Researcher: The target is a bacterial putative pterin-4-alpha-carbinolamine dehydratase: MPEALLPTAIAEVLLSLPDWSGDINGLRRTYRFADFKAAMAFMQTAAVAIDAANHHPEWSNVYNRVDVTLRTHDAGDRVTELDIKLARLLDMAAEKSAPAKPRAT

The starting nanobody, numbered sequentially along its chain, is: QWQLVESGGGLVQAGGSLRLSCTASGFILSSFFVGWYRQTAGNEREWVAFIRRDGSTKYADSVKGRFTISRDNAKNTVYLQMNSLKPEDTAVYYCAAAGAVEGNVIRYWGQGTPVTVSS

Co-folded model of the target and the binder:
């Protein structure tokens, strides 16, 4: 069973994930793409890695936007190392779908 | 009021050096993890260097051997010494501090200091 991360561990991780925000209850990022097709390509590319990792995001899509929340249900809906790994996988998938203008949320 | 302020940016010729400063007011910076980042127009922020609370450091491959991050606790300041500068180092440089205060995760960003490296 993955253990919930301490607040200090999350703080350190967020320095390596500058486009993510979060706390002990979740890591969060909004991705924006050029259009709907690019958002769908991102989600489809990410789905392969998500399935292989057997750890799933809470996410939604509206047009070119994908909103993501990561937390581990089996850890009391807290952030664990599984969520950190998934955040990095999602960032890699987003790079393959290459939107031009990331902005902090 | 809690602030991070970067300074030391400017115009420099390739091969030159600059030292950036990131000074905190309102909190003790040595209690935080501190990083430097850079961003060019139309691109995502790129991590550059990072110093942990215990003083250990890490660098992006693109700057290893040229940049050094350090801390002066008496001045509540983190530095980025940038040597052997190249035109591709041109960017707005940001510092960020992250930590936990009373169980809450906190991250502060500075407003940025521009650096231009001319050929």

Modeller: All structures and outcomes here are computed predictions, untested by experiment.

Researcher: True or false: swapping the binder's alanine 100 to valine and isoleucine 106 to valine changes binding very little.

Modeller: False; predicted binding improves, and this becomes the template, the best design so far, on which further swaps are made. In CDR3, Val100 meets target Pro7 and Thr8 as alanine did, perhaps fitting more snugly. Position 106 has no steady contact either way, though neither swap can be credited alone.

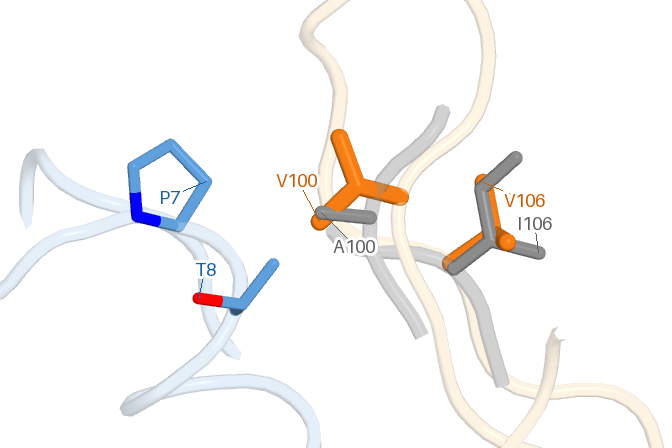
Alanine 100 to valine and isoleucine 106 to valine, with old side chains gray, new ones orange, and target Pro7 and Thr8 blue. Throughout, dashed lines are the polar contacts of just the one model drawn; the text follows the consensus of the predictions, so the two can differ.

Researcher: Can you tell me whether arginine 52 to asparagine with arginine 53 to isoleucine damages the interface?

Modeller: It likely benefits binding, and both CDR2 swaps join the template. Position 52 gives up a salt bridge to target Glu12, and 53 loses a glancing touch on target Thr8. Binder Phe50 lies against Glu12 here, but the contacts don't readily explain the gain.

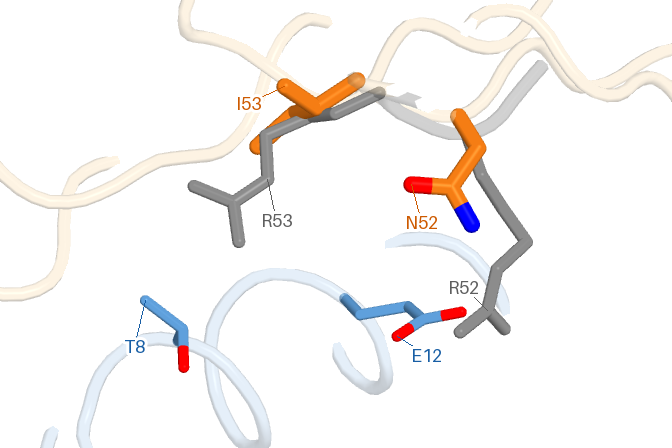
Arginine 52 to asparagine and arginine 53 to isoleucine, with target Thr8 and Glu12.

Researcher: Explain what valine 105 to asparagine does.

Modeller: It greatly impairs predicted binding. Val105 sits against target Pro7, Ile10, Ala11 and Asp23, while the variant cannot be placed reliably. A polar amide probably suits that largely nonpolar patch poorly.

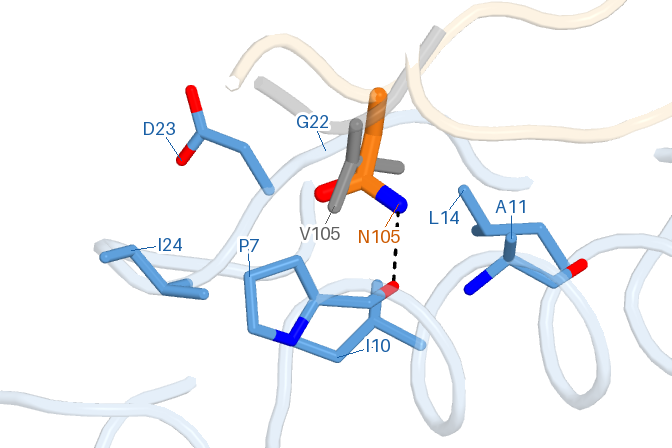
Valine 105 to asparagine, with target Pro7, Ile10, Ala11 and Asp23.

Researcher: Estimate whether phenylalanine 33 to arginine with valine 100 to histidine improves, impairs or maintains binding.

Modeller: It likely impairs it severely. In the template, Phe33 of CDR1 covers target Ala11 and Glu12, and Val100 covers Pro7 and Thr8 on the same helix. No dependable pose emerges, possibly because both hydrophobic side chains turn larger or more polar.

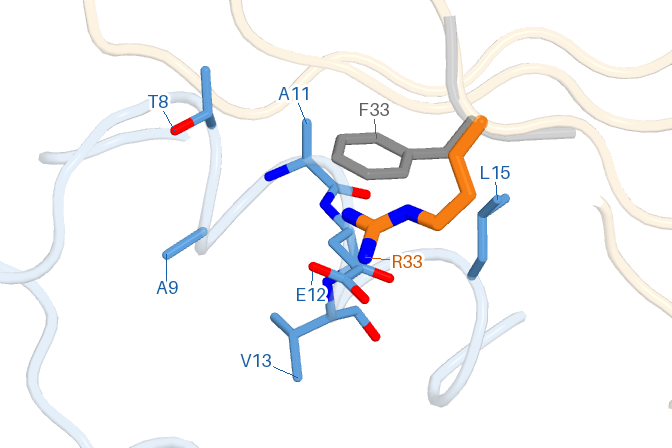
Phenylalanine 33 to arginine, laid onto the template's pose, with target Ala11, Glu12 and Leu15.

Researcher: Is phenylalanine 33 to isoleucine with alanine 98 to tyrosine worth pursuing?

Modeller: No, it is predicted to bind far worse, and its position on the target is uncertain. Binder Ala98 tucks against target Ala11 and Leu15, where tyrosine may not fit, but losing the ring at 33 could matter too.

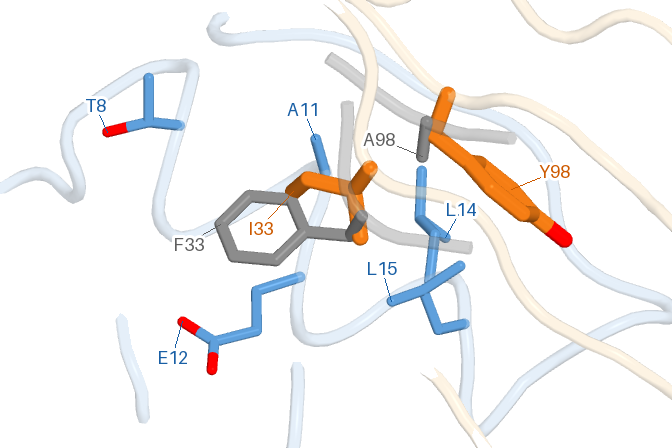
Phenylalanine 33 to isoleucine and alanine 98 to tyrosine, with target Ala11, Glu12 and Leu15.

Researcher: How's binding affected by alanine 98 to asparagine?

Modeller: Positively, in the prediction, so Asn98 enters the template. It gives up alanine's contact with target Leu15 but stays against Ala11 and hydrogen-bonds to its backbone, a plausible source of the gain. Meanwhile, binder Phe50 trades target Glu12 for Ser16, and binder Arg107 adds packing and a backbone hydrogen bond at target Pro18.

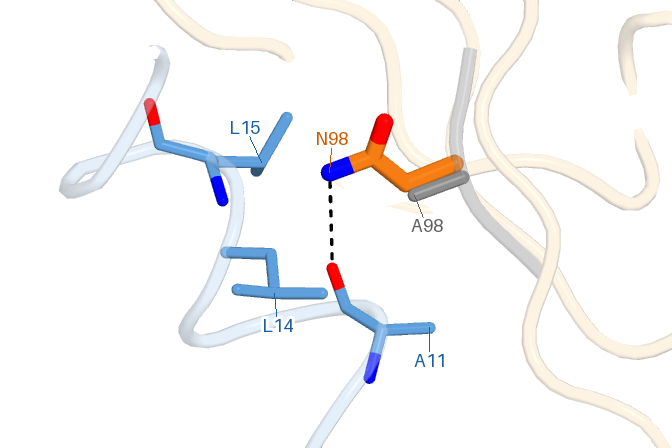
Alanine 98 to asparagine, with target Ala11, Leu14 and Leu15.

Researcher: True or false: compared with the template, phenylalanine 33 to asparagine with phenylalanine 50 to tryptophan changes binding very little.

Modeller: False; modelled binding deteriorates. Both positions still reach target Leu15, but 33 loses target Ala11 and Glu12, and 50 loses Ser16. Thinner coverage of the helix may be the cause.

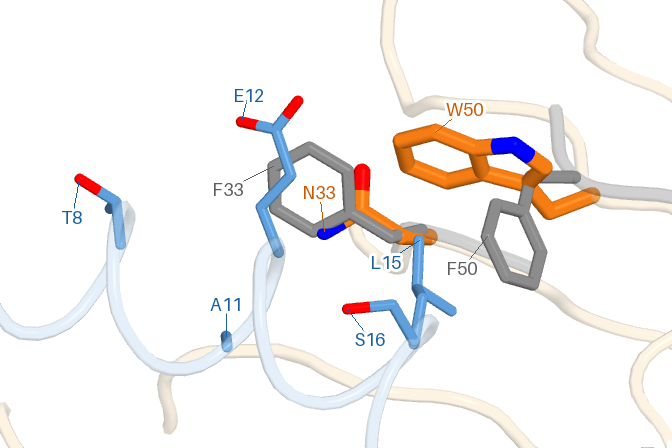
Phenylalanine 33 to asparagine and phenylalanine 50 to tryptophan, with target Ala11, Glu12, Leu15 and Ser16.

Researcher: Would phenylalanine 50 to methionine with asparagine 98 to proline damage the interface?

Modeller: No, binding likely holds, and the template stays. Met50 keeps target Leu15 but not Ser16. Pro98 lacks the hydrogen bond yet touches target Ala11 and Leu15, so compact nonpolar packing may compensate.

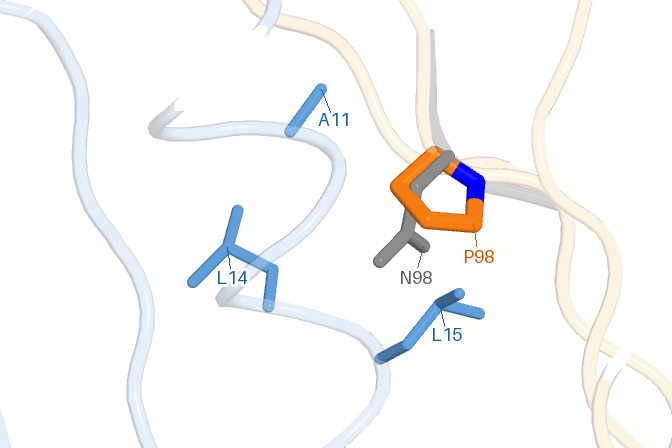
Asparagine 98 to proline, with target Ala11, Leu14 and Leu15.

Researcher: Explain what serine 31 to aspartate does.

Modeller: It leaves predicted binding about the same and isn't kept. Neither side chain steadily engages the target, which probably makes the added charge harmless.

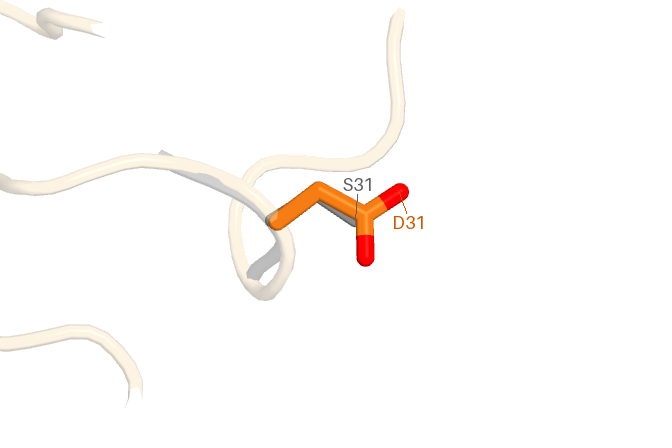
Serine 31 to aspartate, with no target residue near enough to draw.

Researcher: Estimate the effect of phenylalanine 33 to tyrosine with valine 100 to serine.

Modeller: It likely impairs binding. Tyr33 retains target Ala11, Glu12 and Leu15, and Ser100 retains target Pro7 and Thr8, so the contacts offer no explanation. Each swap introduces a hydroxyl, which may be costly to bury.

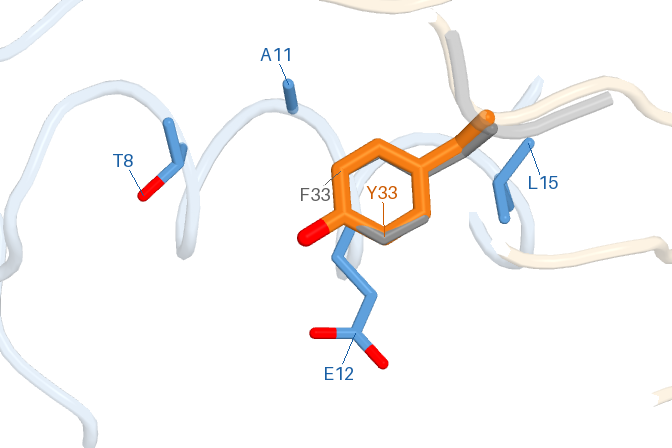
Phenylalanine 33 to tyrosine, with target Ala11, Glu12 and Leu15.

Researcher: Is glycine 99 to methionine with valine 105 to histidine worth pursuing?

Modeller: No, expected binding is much worse, with no trustworthy pose. Gly99 only grazes target Ala11. Methionine might crowd that spot, or histidine might fit badly where Val105 meets target Pro7 and Ile10.

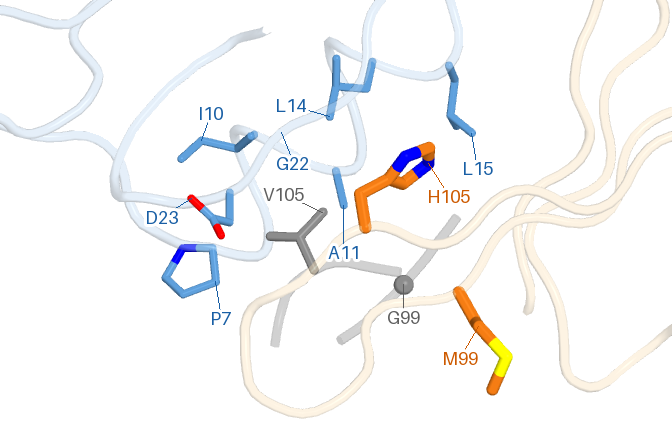
Glycine 99 to methionine and valine 105 to histidine, with target Pro7, Ile10, Ala11 and Asp23.

Researcher: How's binding affected by asparagine 98 to aspartate with arginine 107 to asparagine?

Modeller: Very negatively, by prediction, and the complex is left uncertain. Arg107 hydrogen-bonds to the target backbone at Leu14, Leu17, Pro18 and Trp20, a span asparagine is probably too short for. Aspartate at 98 also lacks the amide that can donate a hydrogen bond to target Ala11.

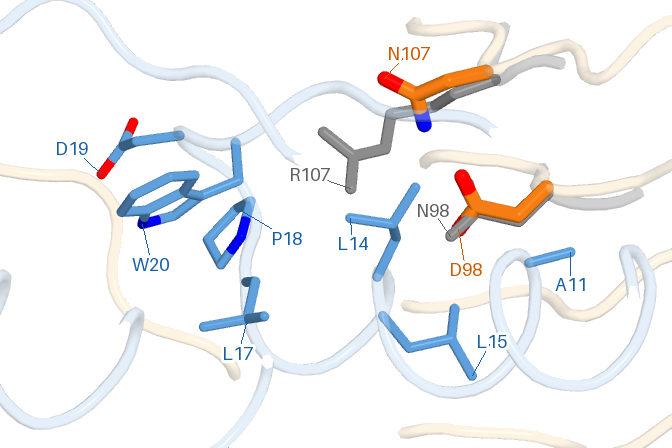
Asparagine 98 to aspartate and arginine 107 to asparagine, laid onto the template's pose, with target Ala11, Leu14, Leu17, Pro18 and Trp20.

Researcher: True or false: phenylalanine 33 to tyrosine with asparagine 98 to aspartate changes binding very little.

Modeller: False; computed binding deteriorates sharply, leaving no reliable contacts to read. Both template residues lie against target Ala11, and aspartate may put a negative charge beside its carbonyl. This round can't separate that from tyrosine's effect.

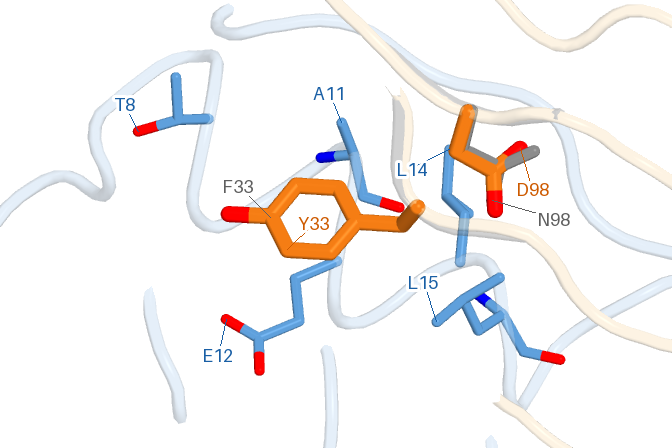
Phenylalanine 33 to tyrosine and asparagine 98 to aspartate, laid onto the template's pose, with target Ala11, Glu12 and Leu15.

Researcher: Can you tell me whether asparagine 98 to leucine damages the interface?

Modeller: Yes, binding likely suffers badly. Leu98 touches target Ala11, Leu14 and Leu15 but forfeits the hydrogen bond. The proline variant holds up without that bond, so leucine's bulk may be the greater problem.

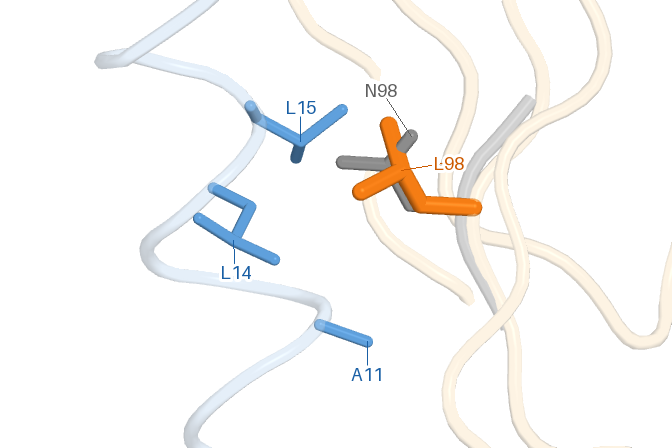
Asparagine 98 to leucine, with target Ala11, Leu14 and Leu15.

Researcher: Explain what phenylalanine 33 to arginine does alone.

Modeller: It strongly impairs modelled binding. Arg33 keeps target Glu12 and Leu15 but loses Ala11. Binder Asn52 gains a hydrogen bond to Glu12, while binder Phe50 leaves target Ser16. A flexible, charged chain seems a poor substitute for a flat nonpolar ring.

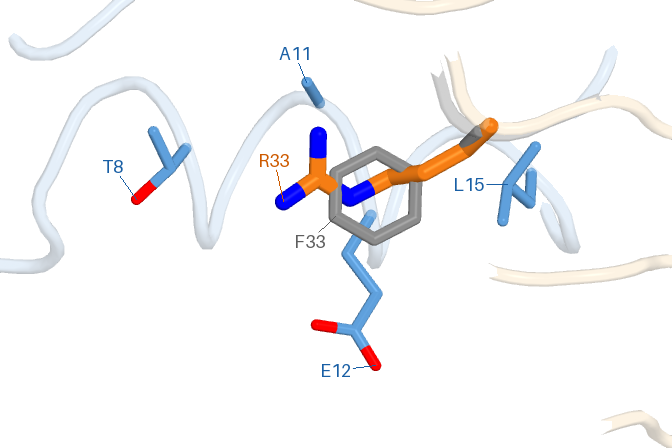
Phenylalanine 33 to arginine, with target Ala11, Glu12 and Leu15.

Researcher: Estimate whether phenylalanine 33 to threonine improves, impairs or maintains binding.

Modeller: It likely impairs it greatly, and no convincing arrangement appears. Threonine is probably too small to cover target Ala11, Glu12 and Leu15 as the ring does.

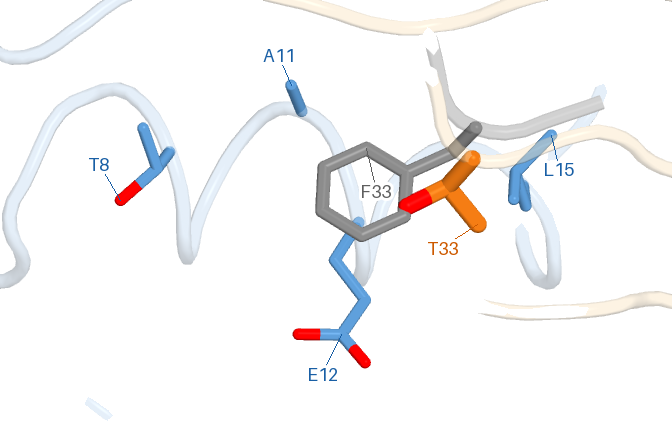
Phenylalanine 33 to threonine, with target Ala11, Glu12 and Leu15.

Researcher: Is glycine 103 to phenylalanine with valine 105 to lysine worth pursuing?

Modeller: No, predicted binding is far weaker and the placement unclear. Lysine would bring charge to Val105's mostly nonpolar patch on the target. Gly103 just brushes target Pro7, and a ring there could also distort CDR3.

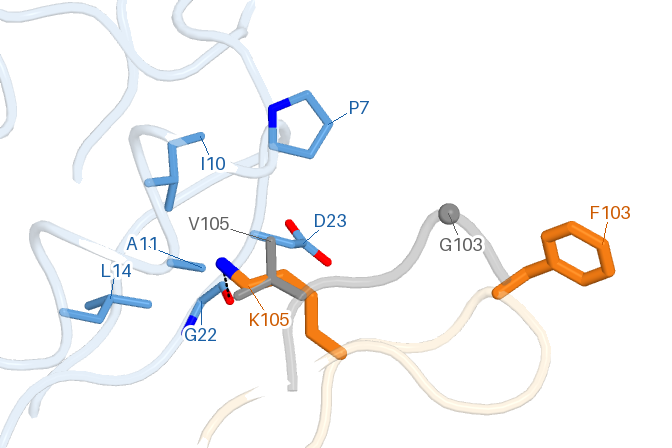
Glycine 103 to phenylalanine and valine 105 to lysine, with target Pro7, Ile10, Ala11 and Asp23.

Researcher: How's binding affected by valine 100 to glutamine?

Modeller: Negatively, as modelled. Gln100 keeps target Pro7 but loses Thr8. This end of the helix seems to prefer a compact hydrophobic partner to a long polar one.

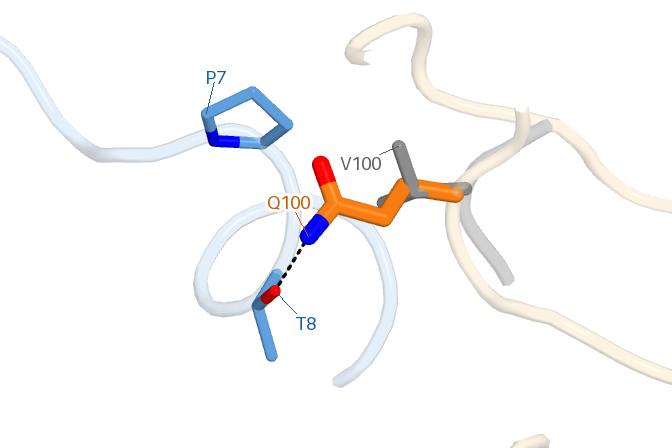
Valine 100 to glutamine, with target Pro7 and Thr8.

Researcher: True or false: glycine 35 to lysine changes binding very little.

Modeller: False; predicted binding falls steeply, with no settled pose. Gly35 lies just within reach of target Leu15, and there is probably no room for a long, charged side chain.

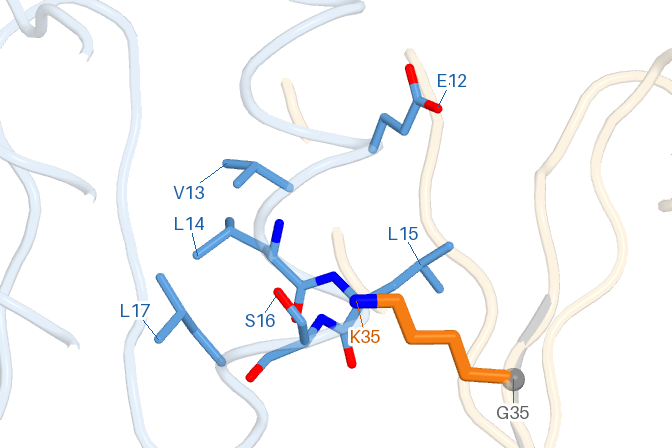
Glycine 35 to lysine, laid onto the template's pose, with target Leu14, Leu15 and Ser16.

Researcher: Which design ranks highest overall?

Modeller: The template carrying Asn52, Ile53, Asn98, Val100 and Val106. It is predicted to bind far better than the start, with moderate confidence in its interface. Its sequence is: QWQLVESGGGLVQAGGSLRLSCTASGFILSSFFVGWYRQTAGNEREWVAFINIDGSTKYADSVKGRFTISRDNAKNTVYLQMNSLKPEDTAVYYCAANGVVEGNVVRYWGQGTPVTVSS

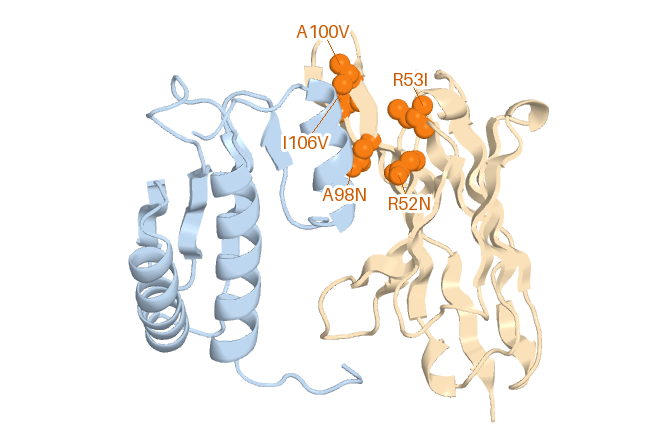
The final complex, with the target pale blue, the binder pale orange and side chains that differ from the start as orange spheres.

Researcher: What does this target want from a binder?

Modeller: The predictions favor close nonpolar packing along the target helix from Pro7 to Ser16, using phenylalanine at binder position 33 and valine at 100 and 105. At 98 they favor a compact residue, notably asparagine bonding to the backbone of target Ala11. Binder Phe50 covers target Leu15, though methionine there is tolerated alongside proline at 98.

At the adjoining target loop, the favored design keeps binder Arg107 for backbone hydrogen bonds. Its framework residues Tyr37 and Trp109, neither varied here, rest on target Pro18, and Tyr37 also bonds to the backbone of target Leu15. A salt bridge to target Glu12 appears dispensable.

The predictions argue against small or charged residues at binder position 33, bulk at 98, polar side chains at 100 and 105, and lysine at 35. Aspartate at 98 also looks unfavorable, though it appears only in paired swaps.